The target is a carboxypeptidase regulatory-like domain-containing protein from Pirellulaceae.

Target sequence: MKATNSPSWAVLLSALAIFLIGCGKPAPNIVSGSVTMNGTPVEQGEIMFLPTDGKGVVAAGPIVNGSFSMECQPGDKSVKITATKEQGIAPDGLPNYVSYIPAKYNTQTTLNAKVADGNNDEFNFDLK

Starting minibinder: SEEEREKKEVIRLVHEVFKKGPKAAEELKEKLKEWFKEQGIKASDELLENEKALIRFINQNGKDLKKVIKILRKVLQ

The predicted pose of the binder on its target:
Amino acid sequence: MKATNSPSWAVLLSALAIFLIGCGKPAPNIVSGSVTMNGTPVEQGEIMFLPTDGKGVVAAGPIVNGSFSMECQPGDKSVKITATKEQGIAPDGLPNYVSYIPAKYNTQTTLNAKVADGNNDEFNFDLK
Amino acid sequence: SEEEREKKEVIRLVHEVFKKGPKAAEELKEKLKEWFKEQGIKASDELLENEKALIRFINQNGKDLKKVIKILRKVLQ
Repeated sequence: MKATNSPSWAVLLSALAIFLIGCGKPAPNIVSGSVTMNGTPVEQGEIMFLPTDGKGVVAAGPIVNGSFSMECQPGDKSVKITATKEQGIAPDGLPNYVSYIPAKYNTQTTLNAKVADGNNDEFNFDLK
Repeated sequence: SEEEREKKEVIRLVHEVFKKGPKAAEELKEKLKEWFKEQGIKASDELLENEKALIRFINQNGKDLKKVIKILRKVLQ
């Protein structure tokens, strides 16, 4: 008759269960929406979401045909929008690019956004 | 001014990288991701892969244009 009591098997099974708890990946947080300037979609530009508390990562992405979509951490954000358009040809044969978004939407931005967990697809910036 | 000369140099060099081809453009994208990450910026792949958008973003939001010019020149070597 072999009477062995081996609690080490129970410990090994418990350790395996702990490992399974950490397998989930959170869904990305997305910001998306539209940008117009005086009622006209911004065809090509850039948008930035900057944390107002100075913590976390600035999210930056392109505006294409008046639309944007990108990953962005949750929190209160300051928003910067920049864009240029072509205005003539320089003497070197390259297009002239002229910035046309007022400073109050970029270098001196007054734009704010609250980014929630998950998809945030209702950010519509109607700039004047 | 020095800043205006650097901005024009960024325009020229970014154009040359994209003109060189997709291997150079991909190398630039990876180096610039790291440079922006050091500044606390997550720039989307779509931004970094668009020549015109990248030029605008660097010249409007990039700090230390001398460093990005050095990166651009190294990709072109």

All structures and effects on binding described here are computed rather than measured, and may be mistaken.

## Variant 1: R56L

R56L is predicted to stabilize the complex. In binder helix 4, Arg56 lies against the target's Gln44 and Thr84 and forms a salt bridge with its Glu46. Leucine gives up that bridge and rests on target Gly45, Glu46, Thr82, Ala83 and Thr84. These strands may accommodate a shorter side chain more easily, even at the price of a charge pair. This variant becomes the running best.

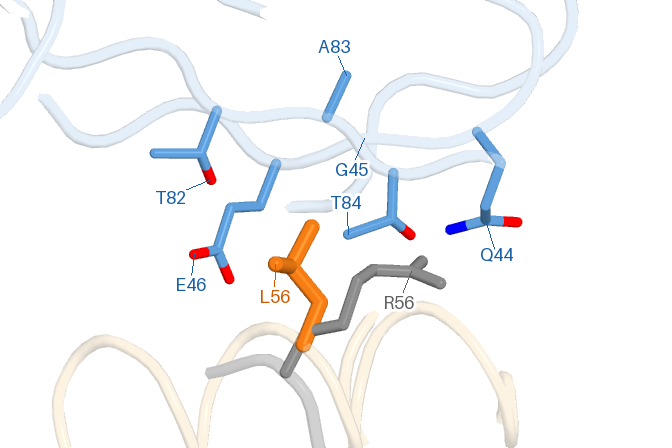
R56L, with the old side chain in gray, the new one in orange and target residues, including Glu46, Thr82 and Thr84, in blue. These views use one predicted model apiece and draw its polar contacts as dashes; the text counts only contacts that most of the models share.

## Variant 2: L56E

With L56E, predicted binding is essentially unchanged. Glutamate hydrogen-bonds to target Thr84 but brings its negative charge close to target Glu46, and binder Lys52 loses its salt bridge to target Glu86. The gain and the costs may roughly cancel. The running best keeps Leu56.

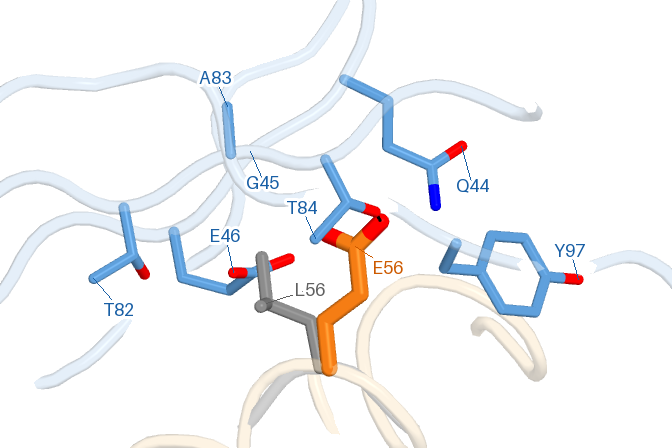
L56E beside target Glu46, Thr82 and Thr84.

## Variant 3: S44W

S44W is predicted to diminish binding sharply. Ser44, in a binder loop, makes a backbone hydrogen bond with target Ala60. Tryptophan preserves it and adds contact with target Met70 and Glu71, while binder Lys42 loses touch with Glu71. These contacts hardly explain so large a drop, though the bulky ring may fit poorly beside the paired backbones. Ser44 stays.

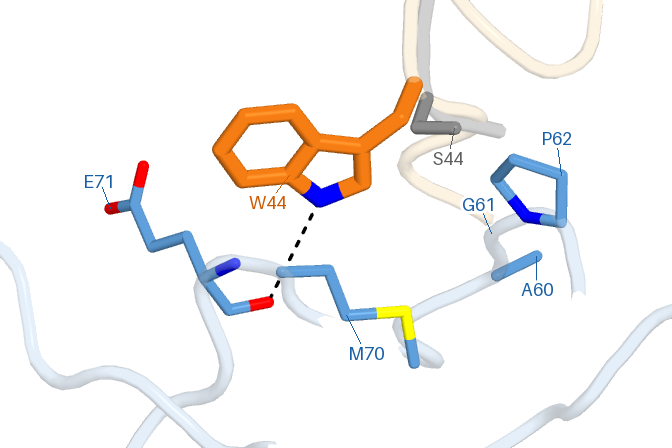
S44W near target Ala60, Met70 and Glu71.

## Variant 4: L47E

Predicted affinity is far lower with L47E. Leu47, in binder helix 3, covers target Ala60, Gly61 and Pro62, a largely nonpolar patch. The variant cannot be placed on the target with confidence, so its contacts are unknown. Burying a charge on this patch would plausibly be costly, and leucine is retained.

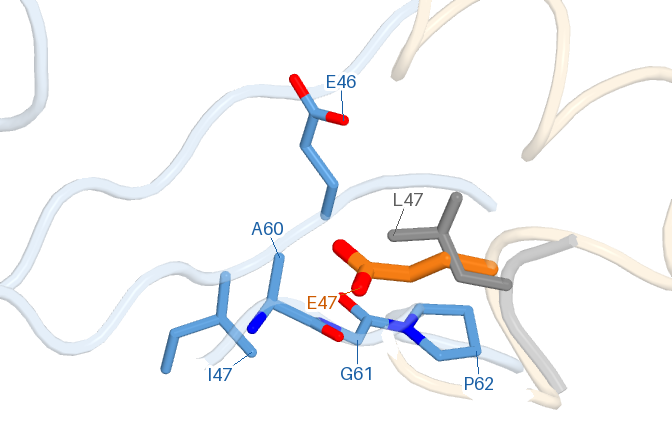
L47E, overlaid on the earlier design's pose, with target Ala60, Gly61 and Pro62.

## Variant 5: K8R

K8R is predicted to boost binding. Lys8, in binder helix 1, has no lasting contact with the target. Arginine forms a salt bridge with target Asp92 and hydrogen-bonds to the backbone of Leu94 and Pro95, while binder Arg12 also comes to rest on Asp92. Since the charge is the same, the benefit likely comes from arginine's guanidinium group, which can engage several acceptors at once. K8R joins R56L in the running best.

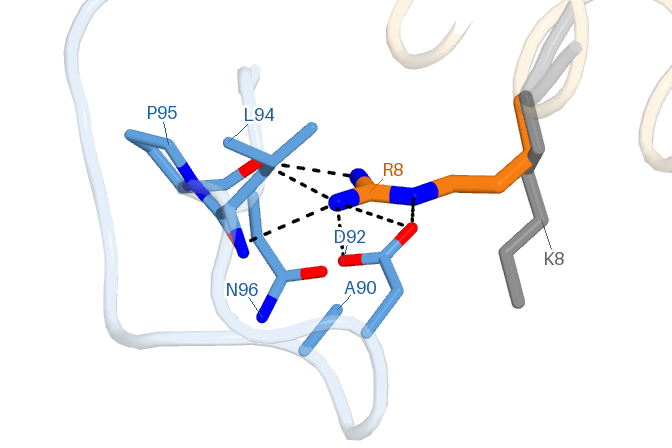
K8R alongside target Asp92, Leu94 and Pro95.

## Variant 6: I41V

I41V leaves predicted affinity about where it was. In the binder's strand, isoleucine and valine both lean on target Val58. Both are hydrophobic, beta-branched residues suited to strands, so the extra carbon seems dispensable. Ile41 remains.

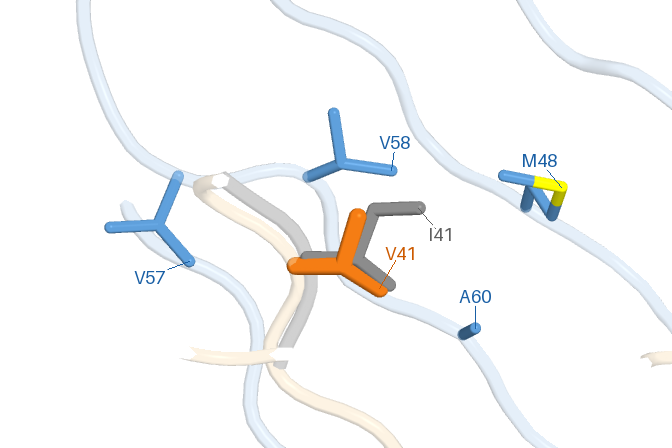
I41V with target Val58 and nearby Met48, Val57 and Ala60.

## Variant 7: L47R

L47R is predicted to destabilize the complex greatly. Arginine still touches target Pro62 and gains a salt bridge to target Glu46, but abandons leucine's contacts with Ala60 and Gly61. The binder's own Glu46 also comes away from Pro62. A charge pair appears to be a poor substitute for nonpolar cover here, and the mutation is dropped.

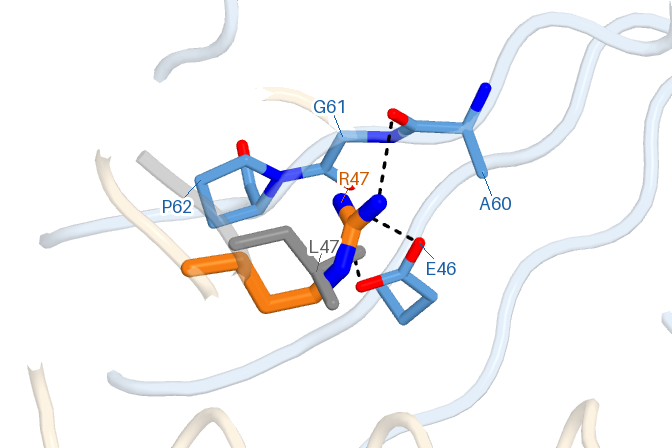
L47R among target Glu46, Ala60, Gly61 and Pro62.

## Variant 8: L47I

Predicted binding is reduced by L47I. Isoleucine keeps contact with target Ala60 and Gly61 but trades Pro62 for Glu46. Elsewhere, binder Asn61 loses a hydrogen bond to target Glu46, among other shifts. Leucine and isoleucine differ only in where they branch, which suggests that shape matters along with hydrophobicity. Leu47 stays.

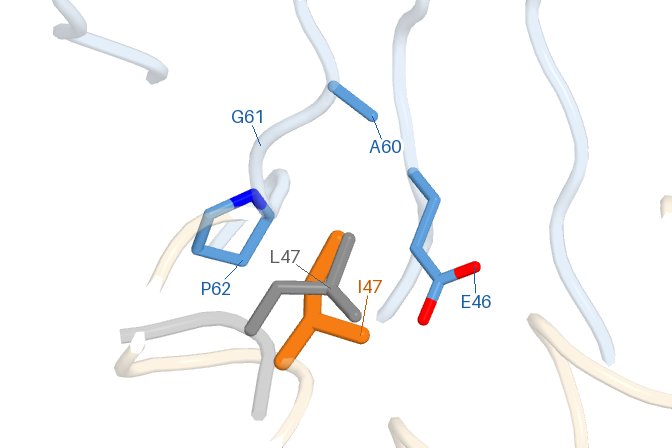
L47I next to target Glu46, Ala60, Gly61 and Pro62.

## Variant 9: L47Y

L47Y has lower predicted affinity than the running best. Tyrosine covers the same target residues as leucine and adds hydrogen bonds to target Glu46 and the Gly61 backbone. However, binder Phe57 loses its contacts with target Glu46 and Met48, so the larger ring may gain its bonds at a neighbor's expense. It is not carried forward.

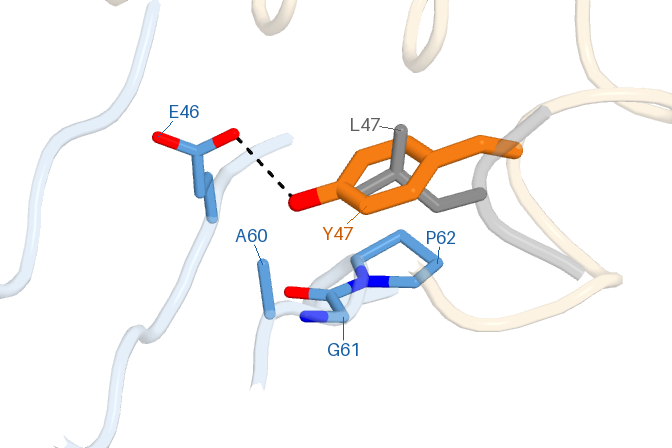
L47Y and the target's Glu46, Ala60, Gly61 and Pro62.

## Variant 10: L56H

L56H makes no appreciable difference to predicted binding. Histidine retains most of leucine's packing and hydrogen-bonds to target Glu46 and Ser99, while binder Phe57 and Asn61 lose their hydrogen bonds to that glutamate. Polar contacts seem to be exchanged without net benefit, and the running best stands.

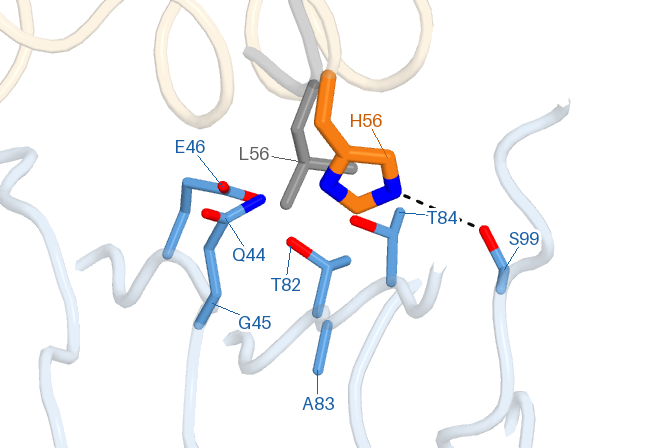
L56H near target Glu46, Thr82, Thr84 and Ser99.

## Variant 11: R8A

R8A is predicted to diminish binding. Alanine makes no stable target contact, so the salt bridge to Asp92 and the bonds to the Leu94 and Pro95 backbone disappear, as does binder Arg12's contact with Asp92. Together with the lysine comparison, this points to a specific role for Arg8, which is kept.

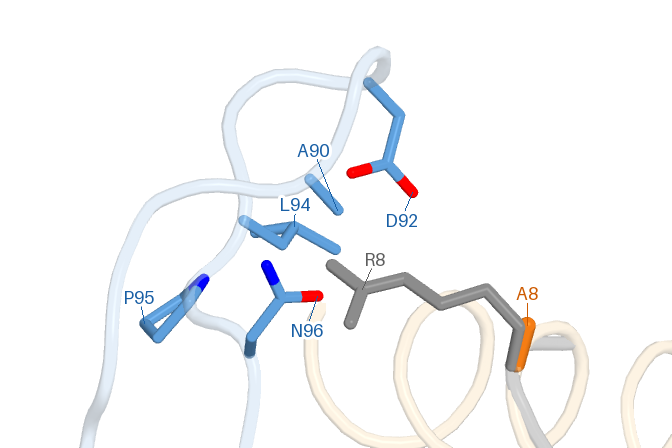
R8A beside target Asp92, Leu94 and Pro95.

## Variant 12: L56G

Predicted binding is improved by L56G. Glycine sheds leucine's packing and only grazes target Glu46, and some contacts elsewhere go too, including the hydrogen bonds from binder Phe57 and Asn61 to that residue. In return, binder Ile55 meets target Tyr97, and binder Gln60 and Asn61 hydrogen-bond to target Ser99 and Thr82, respectively.

Glycine usually costs helix stability, but removing the side chain may let helix 4 settle more favorably against the target's strands. This variant, carrying Arg8 and Gly56, becomes the running best.

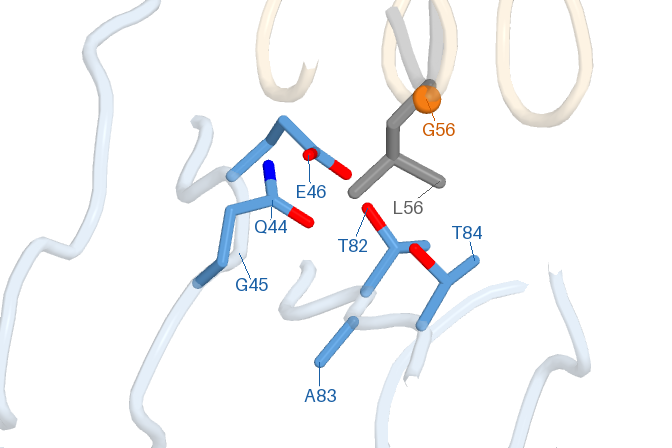
L56G with target Gly45, Glu46, Thr82, Ala83 and Thr84.

## Variant 13: R12Q

With R12Q, predicted affinity holds roughly steady. Arg12, in binder helix 1, rests on target Leu94. Glutamine does too, and adds a hydrogen bond to target Asp92. That bond may do little more than replace one with water. The running best keeps Arg12.

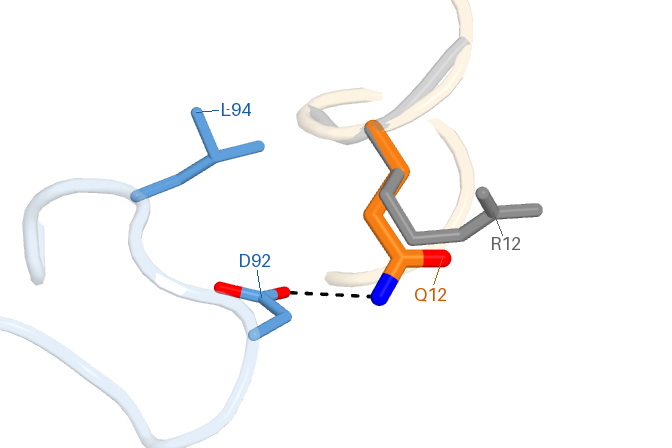
R12Q next to target Asp92 and Leu94.

## Variant 14: A53N

A53N is predicted to leave the complex about as stable as before. Ala53, in binder helix 4, only brushes the target. Asparagine lies against target Gln44 and Pro62 and hydrogen-bonds to Gln44, Glu46 and the Gly45 backbone. The cost of stripping water from these polar groups may offset the new bonds. Ala53 remains.

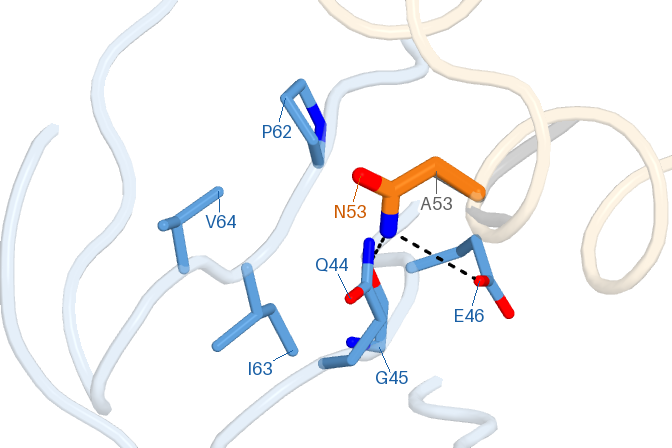
A53N among target Gln44, Gly45, Glu46 and Pro62.

## Variant 15: K42L

Predicted binding is practically unchanged by K42L. Lys42, in the binder's strand, pairs through its backbone with target Val58 and Ala60, and leucine preserves those hydrogen bonds. Binder Ile41 and Ile55 lose contact with target Val58 and Tyr97, respectively, at no evident net cost. Lys42 is retained.

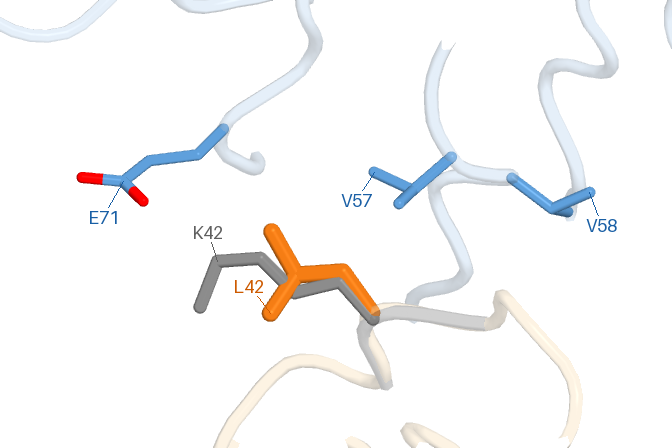
K42L near target Val57, Val58 and Glu71.

## Variant 16: K42R

K42R gives much the same predicted affinity as the running best. Arginine keeps the backbone pairing and adds a salt bridge to target Glu71. With lysine, leucine and arginine faring alike, this position probably contributes mainly through its backbone. The mutation is not adopted.

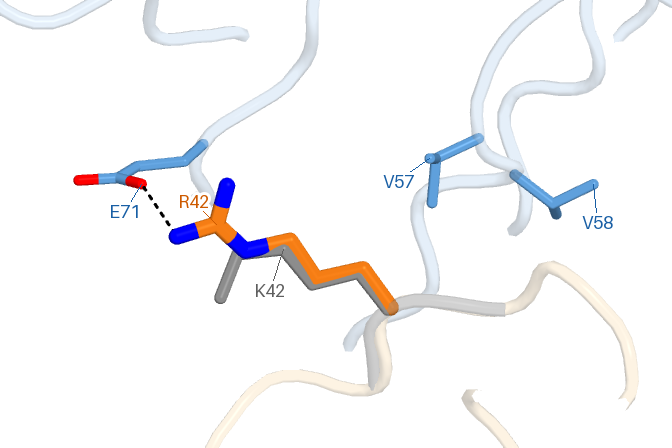
K42R alongside target Val57, Val58 and Glu71.

## Variant 17: I11R

I11R is predicted to destabilize the complex. Ile11, in binder helix 1, makes hydrophobic contact with target Leu94 and Tyr97. Arginine keeps Tyr97, leaves Leu94 and hydrogen-bonds to the target's Pro95 backbone, while binder Arg8 loses its bonds to Leu94 and Pro95. The new arginine may both weaken the nonpolar packing and compete with Arg8. Ile11 stays.

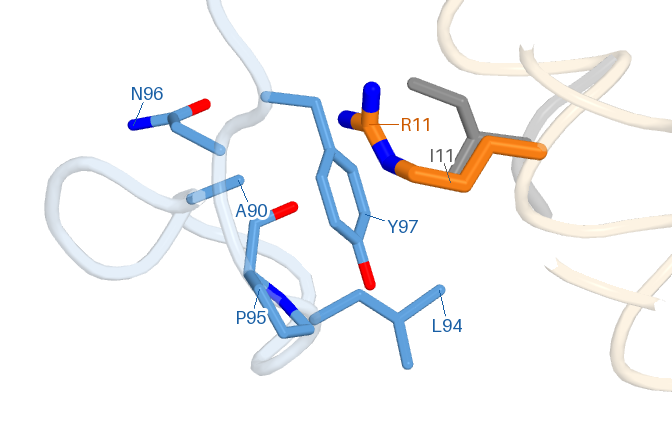
I11R with target Leu94, Pro95 and Tyr97.

## The overall best and what the predictions favor

The overall best is variant 12, or K8R+R56G relative to the start. Its predicted affinity is far higher than the starting design's, and its interface is modelled with confidence.

Final sequence: SEEEREKREVIRLVHEVFKKGPKAAEELKEKLKEWFKEQGIKASDELLENEKALIGFINQNGKDLKKVIKILRKVLQ

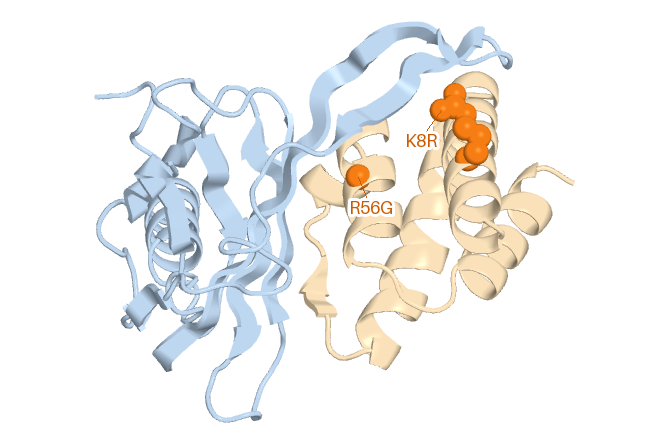
The whole final complex, with the target in pale blue, the binder in pale orange and the changes from the start, K8R+R56G, as orange spheres.

The predictions favor a binder whose backbone at positions 40, 42 and 44 pairs with target Val58 and Ala60. Position 41 accepts isoleucine or valine and position 42 is tolerant, but the small Ser44 is much preferred to tryptophan. Beside this pairing, binder Leu47 best suits the target's Ala60, Gly61 and Pro62. Avoid charge of either sign there above all, though a beta-branched or aromatic replacement also lowers predicted affinity.

In binder helix 1, the models favor arginine at position 8, reaching target Asp92 and the nearby backbone, and hydrophobic isoleucine rather than another arginine at position 11, against target Leu94 and Tyr97. In helix 4, glycine fares best at position 56 and arginine worst. Binder Lys52, Ile55, Phe57, Gln60 and Asn61 supply that helix's modelled contacts, although none is varied here. Extra hydrogen bonds or salt bridges from positions 12, 42 and 53 bring no clear predicted gain, so a new polar contact should be weighed against whatever it displaces.